# Side-chain swaps in a nanobody directed at a PH domain-containing protein

The target is a PH domain-containing protein from Gammaproteobacteria.

Target sequence: MKLRWSDRSTDDLAEIYWYIARNNPQNAKQWVDKLRKRARDAAHSALIGRIVPELGQADIREVFVEHYRIVYRVEDDGISVLTVFEGHRVLKL

Starting nanobody, numbered sequentially along the chain: QVQLVESGGGLVQPGGSLRLSCAASGFAFSKYPMTWVRQAPGKGPEWIAVILRYGSAIRTDSTKGRFTISRDNAKNTLYLQMTSLKPEDTALYYCAKLDFGEEFLFIDYRGPGTQVTVSS

Predicted starting complex, target first:
């Protein structure tokens, strides 16, 4: 199993962390840890995520933590996380 | 051989402004997020602002929007524009190169800092 984070997705996690940490640093860490754990779980069973409806491509899937979307590409032995963002925002790859 | 060298600190009156600079060398500056951190005597470090390589700049609420982080990748330089300075802003200000590891964002390298003193 491989879990890779694109440059964009690592910046997305940092942005989520720092936005929450402005008011609640402990909560920010807990949220980022939840997102990372969800991505690790998806890497073990990459097809459990739904096909991203905006794209309709079988190898681009997503899983969720509450209102956050974790969008990833399915690879031979794992996943590559492409972006992480709040679900009310427009998906941009 | 990473080096970060801060400048622009000094003594300033309440209400004044300062622009801190951080000259970076020894790494591909534009590929890393950067941050400003301050440390007042007898206190722990406090993150002021971060600027992401692909995202936006994010500021701590504690400075109430008075401080703005920016970068000039052509000059390998990070900036902190400080306005409406207060005595509580007195601290050593240093810049840091961040990296993203498996467990957490962390300071990879930091500079020695530049002193900002806000006093009448």
């Amino acid at each position: 199993m491989k879990l890779r984070w694109s440059d964009r997705s690592t910046d997305d996690l940092a942005e989520i962390y720092w936005y929450i940490a402005r008011n609640n640093p402990q909560n920010a860490k807990q949220w980022v840890d939840k997102l990372r754990k969800r991505a690790r779980d998806a890497a073990h069973s990459a097809l459990i995520g739904r096909i991203v409806p905006e794209l309709g491509q079988a190898d681009i899937r997503e899983v969720f933590v509450e209102h956050y979307r974790i969008v990833y590409r399915v690879e031979d032995d794992g996943i590559s996380v492409l972006t992480v963002f709040e679900g009310h925002r427009v998906l941009k790859l | 051989q990473v080096q970060l060298v801060e400048s622009g600190g000094g003594l300033v009156q309440p209400g004044g402004s300062l622009r801190l600079s951080c000259a970076a060398s020894g790494f591909a500056f534009s590929k890393y997020p950067m941050t400003w951190v301050r440390q007042a005597p007898g206190k722990g470090p406090e993150w002021i602002a971060v600027i992401l390589r692909y995202g936006s700049a994010i500021r701590t609420d504690s400075t109430k929007g008075r401080f703005t982080i920016s970068r000039d990748n052509a000059k390998n330089t990070l900036y902190l524009q400080m306005t409406s300075l207060k005595p509580e802003d007195t601290a050593l200000y240093y810049c840091a190169k961040l990296d993203f590891g498996e467990e957490f964002l962390f300071i990879d390298y930091r500079g020695p800092g530049t002193q900002v003193t806000v006093s009448s």

All structures and outcomes described here are computed predictions, and no binding has been measured.

1. Should the binder carry F100Y, G101L and E103A, its predicted affinity for the target falls. In the starting design, these CDR3 positions make modest contact: Phe100 rests against target Thr10, while Gly101 and Glu103 graze target Arg36. The variant cannot be placed reliably on the target, and the loss cannot be assigned to any one swap. The starting design remains the parent sequence, the best design so far, on which the next trial builds.

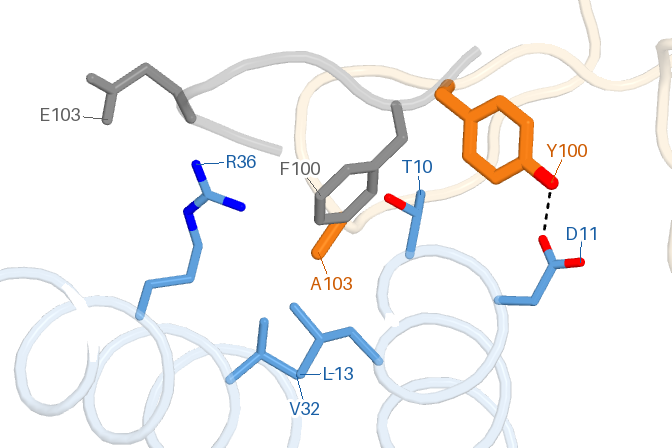
F100Y and E103A with target Thr10, Asp11, Leu13, Val32 and Arg36; old side chains are gray, new ones orange and target residues blue. Only one of the repeated predictions is pictured each time, with dashes for its possible hydrogen bonds; the discussion ignores those that don't recur across predictions.

2. Following I58L, the modelled complex is more stable. In CDR2, Ile58 lies against target Glu15, Trp18 and Arg22. Leucine keeps the first two partners and exchanges Arg22 for Tyr19, while binder Tyr54 gains contact with target Asp7 and binder Leu52 leaves target Ala14. Moving the side-chain branch away from the backbone may give a better fit to this aromatic stretch of helix. The swap enters the parent sequence.

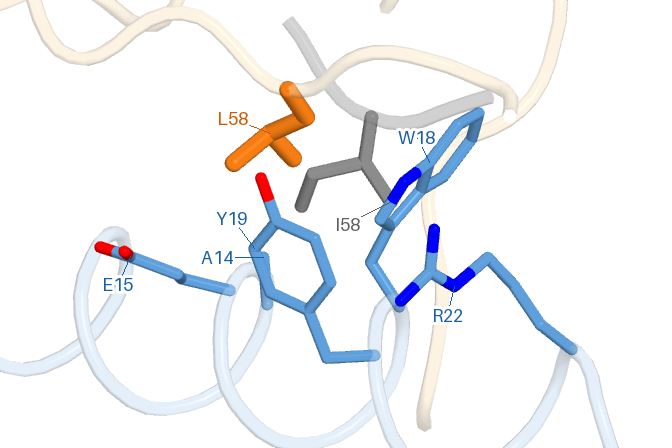
I58L with target Ala14, Glu15, Trp18, Tyr19 and Arg22.

3. The R53Y variant is expected to bind less tightly than the parent sequence. Arg53, in CDR2, forms salt bridges with target Asp7 and Asp11 and hydrogen bonds to both. Tyrosine replaces a flexible, positive side chain with a rigid, neutral ring that probably suits this acidic patch poorly. No dependable binding geometry emerges, and the swap is dropped.

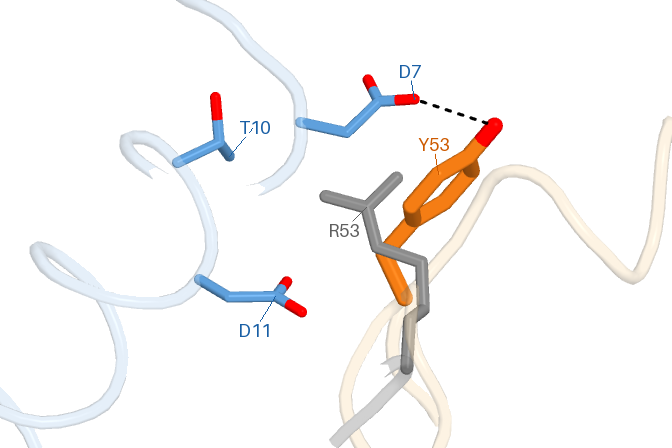
R53Y with target Asp7, Thr10 and Asp11.

4. Should the binder carry E103G, its computed affinity holds about steady. In the parent sequence, Glu103 forms salt bridges with target Lys29 and Arg36 but also lies near the like charge of Asp33. Glycine only brushes target Leu13, Ala14 and Tyr17. Lost attraction and relieved repulsion may roughly cancel, and the binder keeps its glutamate.

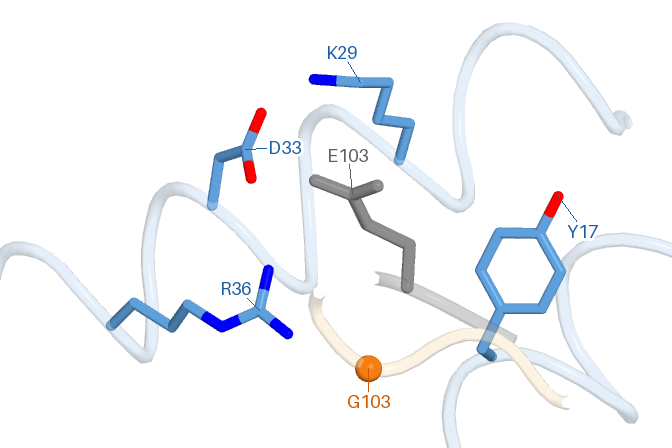
E103G with target Tyr17, Lys29, Asp33 and Arg36.

5. Following Y54H, the complex is predicted to be less stable. The CDR2 tyrosine lies against target Asp7 and Arg8, whereas the smaller histidine scarcely reaches Asp11. Neighbouring binder Arg53 also loses its packing and backbone hydrogen bond with target Asp11, which suggests that position 54 helps to seat the loop. Tyr54 is retained.

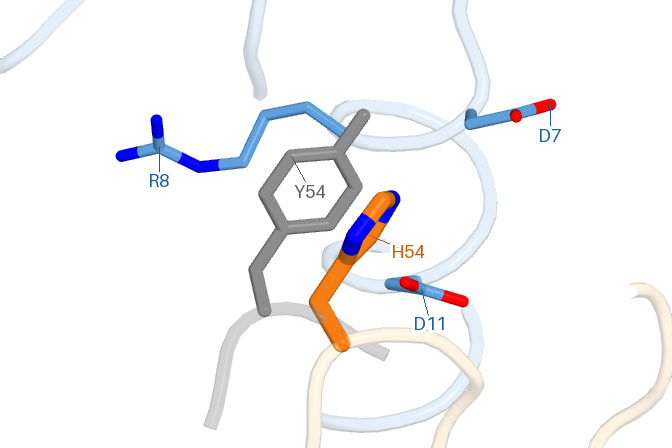
Y54H with target Asp7, Arg8 and Asp11.

6. The L52K variant is predicted to bind far less tightly than the parent sequence. Leu52, in CDR2, sits against target Asp11, so a positive charge might seem complementary, yet the lysine variant finds no well-defined position on the target. The site may need compact nonpolar packing, with the cost of stripping water from lysine outweighing any attraction. The swap is discarded.

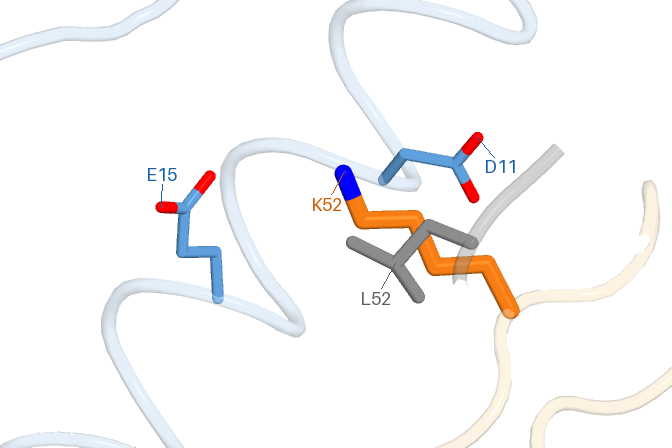
L52K with target Asp11 and Glu15.

7. Should the binder carry V50L, L58F and R59G, its modelled affinity is about unchanged. All three CDR2 positions keep their target partners: Leu50 meets Trp18, Phe58 meets Glu15, Trp18 and Tyr19, and Gly59 preserves a backbone hydrogen bond to Trp18, which needs no side chain. Elsewhere, binder Gly101 gains a backbone hydrogen bond to target Arg36, and binder Leu105 leaves target Ala14. The patch appears to tolerate larger hydrophobic residues without rewarding them, and the parent sequence stands.

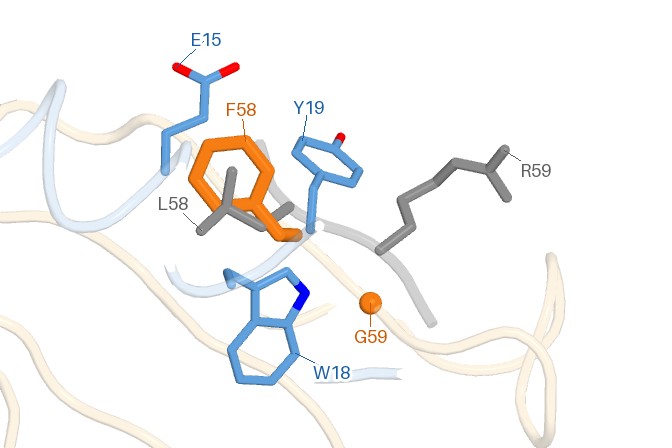
L58F and R59G with target Glu15, Trp18 and Tyr19.

8. Following R53P, F100L and E103G, the computed complex is far less stable. The swaps remove the salt bridges of binder Arg53 and Glu103, along with the Phe100 ring that covers target Thr10, Asp11 and Ala14. The new arrangement is too uncertain to interpret. Since E103G alone is neutral, suspicion falls on the other two swaps. Proline could distort CDR2 and cannot donate a backbone hydrogen bond, but its effect is not isolated. None of the three is kept.

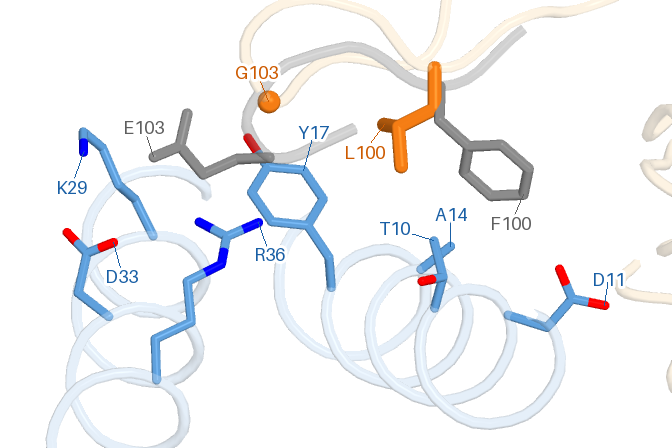
F100L and E103G, laid onto the earlier design's pose, with target Thr10, Asp11, Ala14, Tyr17, Lys29, Asp33 and Arg36.

9. The R53G variant is expected to bind much less tightly than the parent sequence. Glycine offers nothing in place of the arginine's packing and salt bridges with target Asp7 and Asp11, and it may also loosen the loop. The binder no longer adopts a credible docked position, which points to position 53 as an anchor. Arg53 stays.

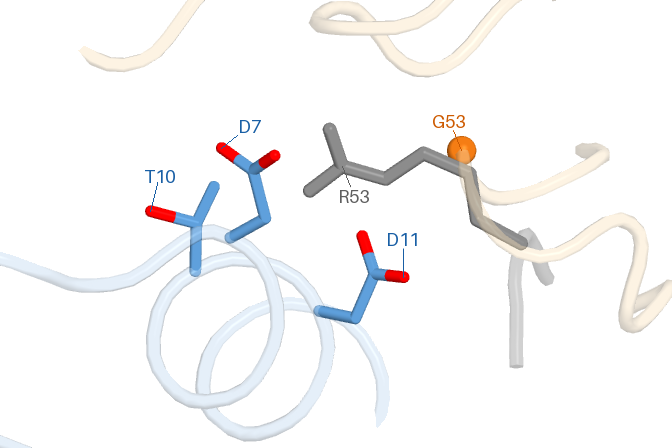
R53G with target Asp7, Thr10 and Asp11.

10. Should the binder carry R53Y, Y54W and F104V, its predicted affinity falls. The Arg53 salt bridges are removed, a larger ring replaces Tyr54 beside target Asp7 and Arg8, and a smaller residue replaces Phe104 beside target Tyr17. The variant's contacts cannot be established. R53Y is already unfavorable alone, so little can be inferred about its companions, and the set is rejected.

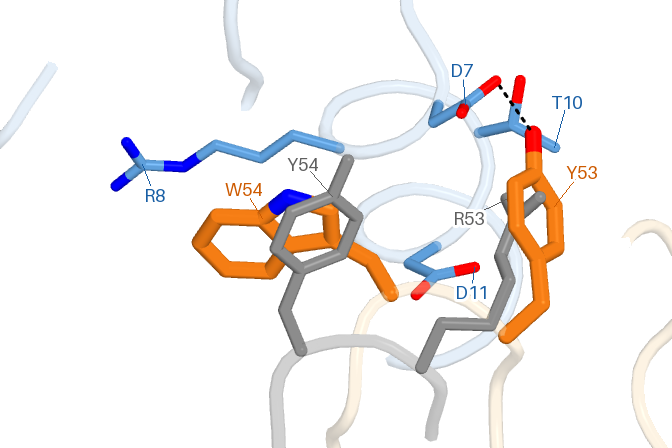
R53Y and Y54W with target Asp7, Arg8, Thr10 and Asp11.

11. Following R53I, E102G and E103G, the modelled complex is about equally stable. Ile53 forfeits the arginine's salt bridges but lies against target Asp7 and Thr10 and keeps the backbone hydrogen bond to Asp11, while binder Lys31 now pairs with Asp7. In CDR3, the backbone hydrogen bond from position 102 moves from target Arg36 to Lys29, and Gly103 makes only glancing contacts. Binder Phe100 leaves target Thr10 and gains Leu13 and Tyr17. Charge at position 53 thus seems dispensable in this setting, although the parent sequence is unchanged.

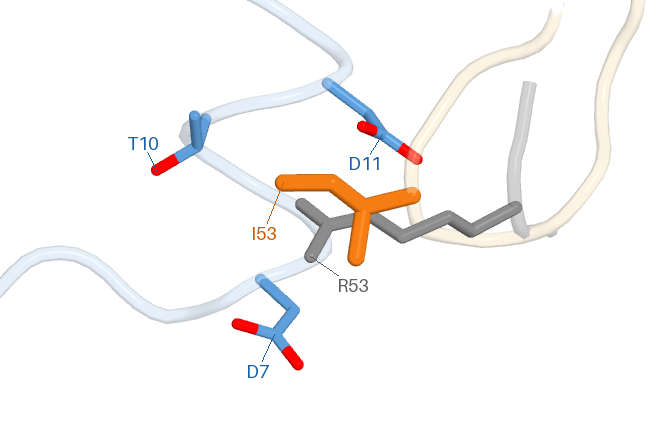
R53I with target Asp7, Thr10 and Asp11.

12. The variant with R53I, F100L and E102G is predicted to bind far more tightly than the parent sequence. The binder shifts on the target. Ile53 fits against target Asp7, Thr10 and Asp11, and the backbone hydrogen bonds from position 53 to Asp11 and from position 102 to Arg36 persist. Whereas Phe100 covers target Thr10, Asp11 and Ala14, Leu100 settles on nonpolar Leu13 and Ala14 and adds a backbone hydrogen bond to Arg36. Binder Lys31, Pro33 and Trp47 gain target Asp7, Thr10 and Tyr17 respectively, while binder Arg59, Phe104 and Leu105 lose contacts. Only Leu100 and the retained Glu103 distinguish this variant from trial 11, but Leu100 also appears in trial 8, so the benefit probably depends on the combination. All three swaps are carried forward.

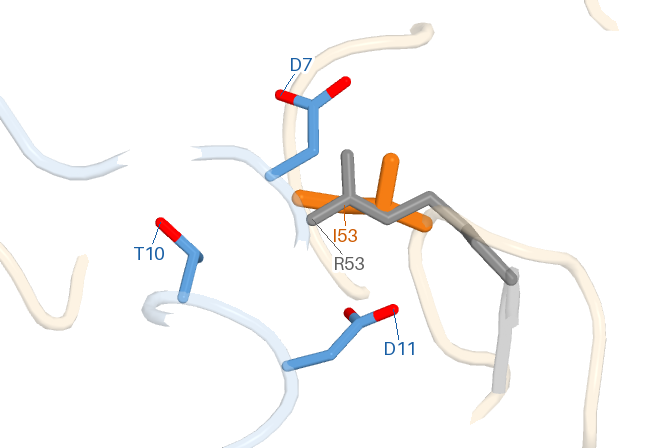
R53I beside target Asp7, Thr10 and Asp11.

13. Should the binder carry L52Y, its computed affinity falls sharply. Tyrosine keeps the leucine's contacts with target Asp11 and Glu15 and adds Ala14. However, binder Trp47, Leu58 and Thr60 lose their respective contacts with target Tyr17, Glu15 and Trp18. The larger ring may act as a wedge that lifts the adjoining surface from the helix. Leu52 is retained.

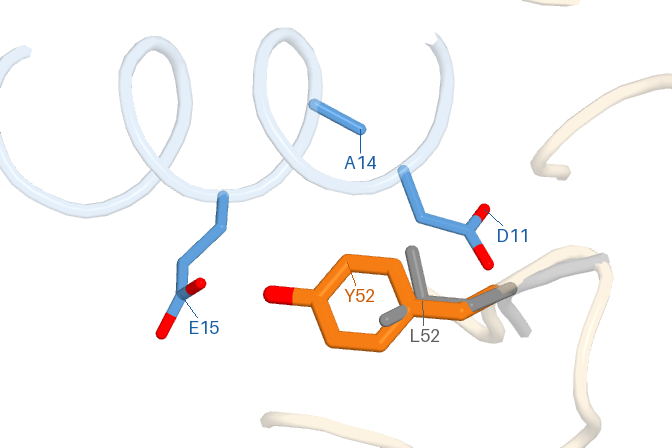
L52Y with target Asp11, Ala14 and Glu15.

14. Following Y54L, the predicted complex is more stable. Like tyrosine, leucine rests against target Asp7 and Arg8 and makes a backbone hydrogen bond to Asp11. Elsewhere, binder Leu105 loses contact with target Arg36, so the contacts do not explain the gain. Together with Y54H, the result suggests that nonpolar packing matters more here than an aromatic ring. Leu54 joins the parent sequence.

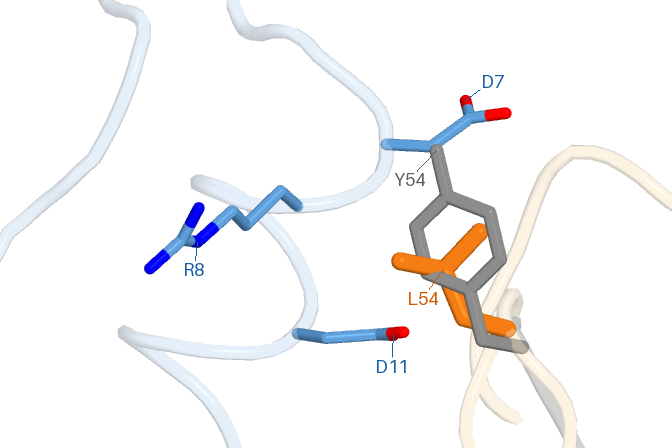
Y54L with target Asp7, Arg8 and Asp11.

15. The variant with L52I, L58N and L105T is expected to bind far less tightly than the parent sequence. Ile52 still meets target Asp11 and Glu15, and Thr105 in CDR3 makes fuller contact with target Lys29 than leucine does. Asn58, however, loses target Glu15 and Tyr19 and keeps only Trp18. A polar amide on this aromatic patch is a plausible cause, although the other swaps may contribute. All three are dropped.

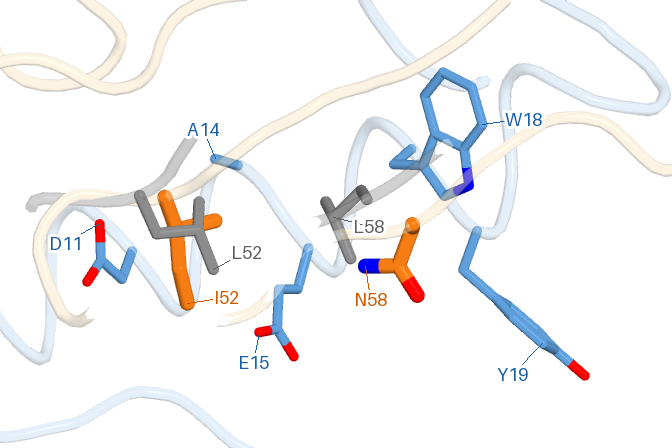
L52I and L58N with target Asp11, Ala14, Glu15, Trp18 and Tyr19.

16. Should the binder carry L52K, I53K and L105D, its modelled affinity drops steeply. Lys52 forms a salt bridge with target Glu15 and Lys53 with target Asp7, while Asp105, like the leucine before it, only grazes target Lys29. In exchange, position 53 loses its packing against target Thr10 and Asp11, binder Lys31 loses its bridge to Asp7, and binder Leu54 leaves target Arg8. The new ion pairs apparently fail to repay these losses, in keeping with the result for L52K alone. The parent sequence stands.

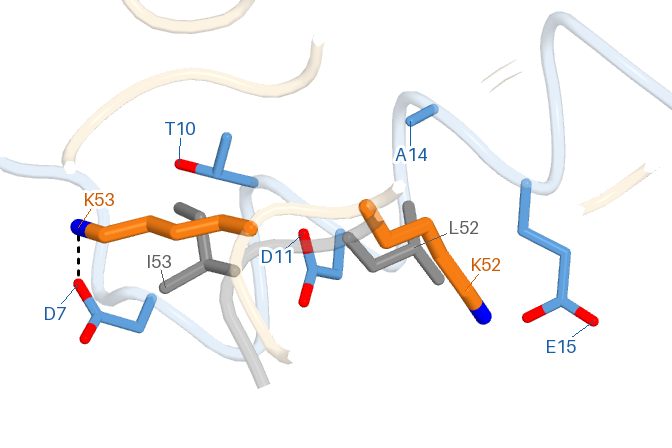
I53K and L52K with target Asp7, Thr10, Asp11, Ala14 and Glu15.

17. Following I53K alone, the computed complex is less stable. Lysine forms a salt bridge with target Asp7 and replaces the isoleucine's packing against Thr10 with a hydrogen bond. Although binder Leu105 gains target Ala14, binder Pro33, Trp47 and Leu52 lose target Thr10, Tyr17 and Glu15 respectively. The compact isoleucine probably allows a closer fit across the interface, and it is kept.

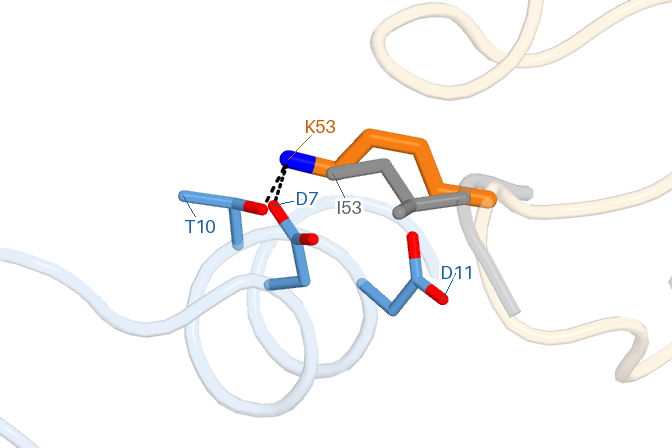
I53K with target Asp7, Thr10 and Asp11.

18. The variant with S56R, G101A and F104I is predicted to bind more tightly than the parent sequence. Ser56 in CDR2 has no consistent partner, whereas arginine reaches target Glu15 to form a salt bridge, and binder Leu52 gives up its contact with that residue. Gly101 only skims target Arg36, but alanine, with its added methyl group, meets target Trp5. Position 104 makes no lasting contact before or after. Either new interaction could underlie the gain, and the three swaps are adopted together.

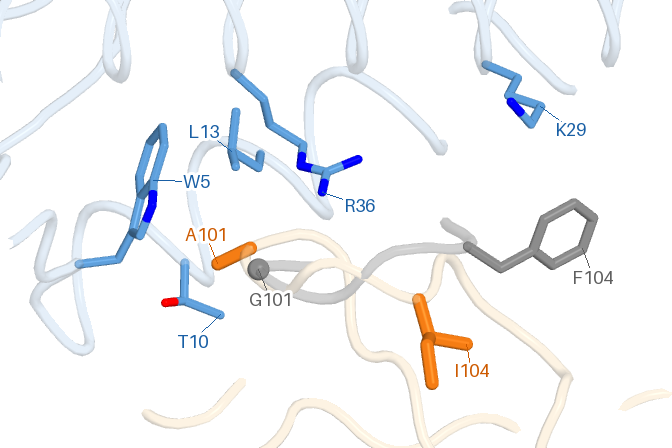
G101A and F104I with target Trp5, Thr10, Leu13, Lys29 and Arg36.

19. Should the binder carry A57I, its predicted affinity stays about the same. Neither alanine nor isoleucine at this CDR2 position engages the target consistently, so the added bulk presumably has nothing to bury against. The swap is not taken up.

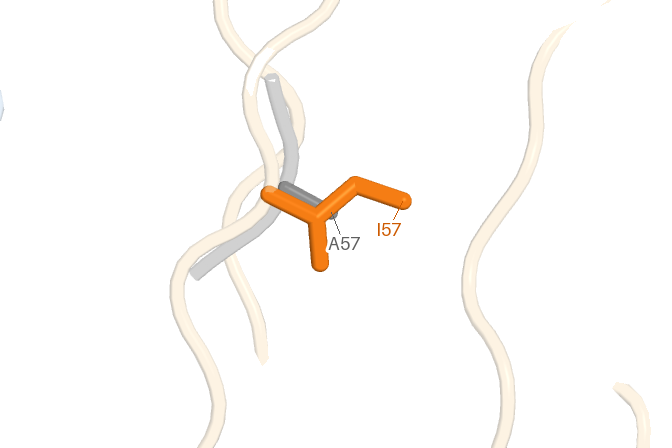
A57I, with no target residue close enough to be drawn.

The best design overall comes from trial 18 and carries R53I, Y54L, S56R, I58L, F100L, G101A, E102G and F104I. It is predicted to bind far more tightly than the starting nanobody, and its interface is modelled with confidence.

Final sequence: QVQLVESGGGLVQPGGSLRLSCAASGFAFSKYPMTWVRQAPGKGPEWIAVILILGRALRTDSTKGRFTISRDNAKNTLYLQMTSLKPEDTALYYCAKLDLAGEILFIDYRGPGTQVTVSS

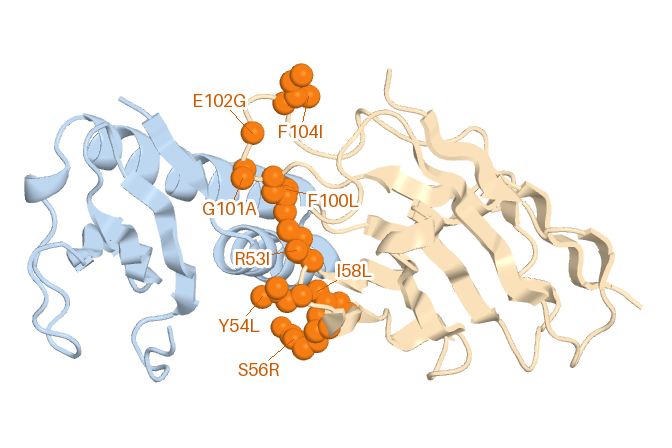
The whole final complex, with the target pale blue, the binder pale orange and the side chains that differ from the start as orange spheres.

The predictions favor a binder that covers the target's helical face from Asp7 to Trp18 with medium-sized aliphatic side chains, despite the acidity of that surface. In CDR2, Leu52, Ile53 and Leu54 gather around target Asp7, Arg8, Thr10 and Asp11, and the backbone at positions 53 and 54 hydrogen bonds to Asp11. Binder Trp47, Val50, Leu58 and Thr60 cover target Trp18, where leucine at position 58 is preferred to isoleucine. In CDR3, the favored combination places Leu100 against target Leu13, Ala14 and Tyr17 and Ala101 against target Trp5, with backbone hydrogen bonds from Leu100 and Gly102 to target Arg36. Charges appear best placed around this core, where binder Lys31, Arg56 and Glu103 pair with target Asp7, Glu15 and Arg40 respectively.

The predictions disfavor lysine or tyrosine at binder position 52, glycine or tyrosine at 53, lysine in place of Ile53, and histidine at 54. Proline at 53 and asparagine at 58 are also suspect, although each appears only alongside other swaps. Above all, they argue against adding a salt bridge or a larger ring at the expense of close packing along the helix.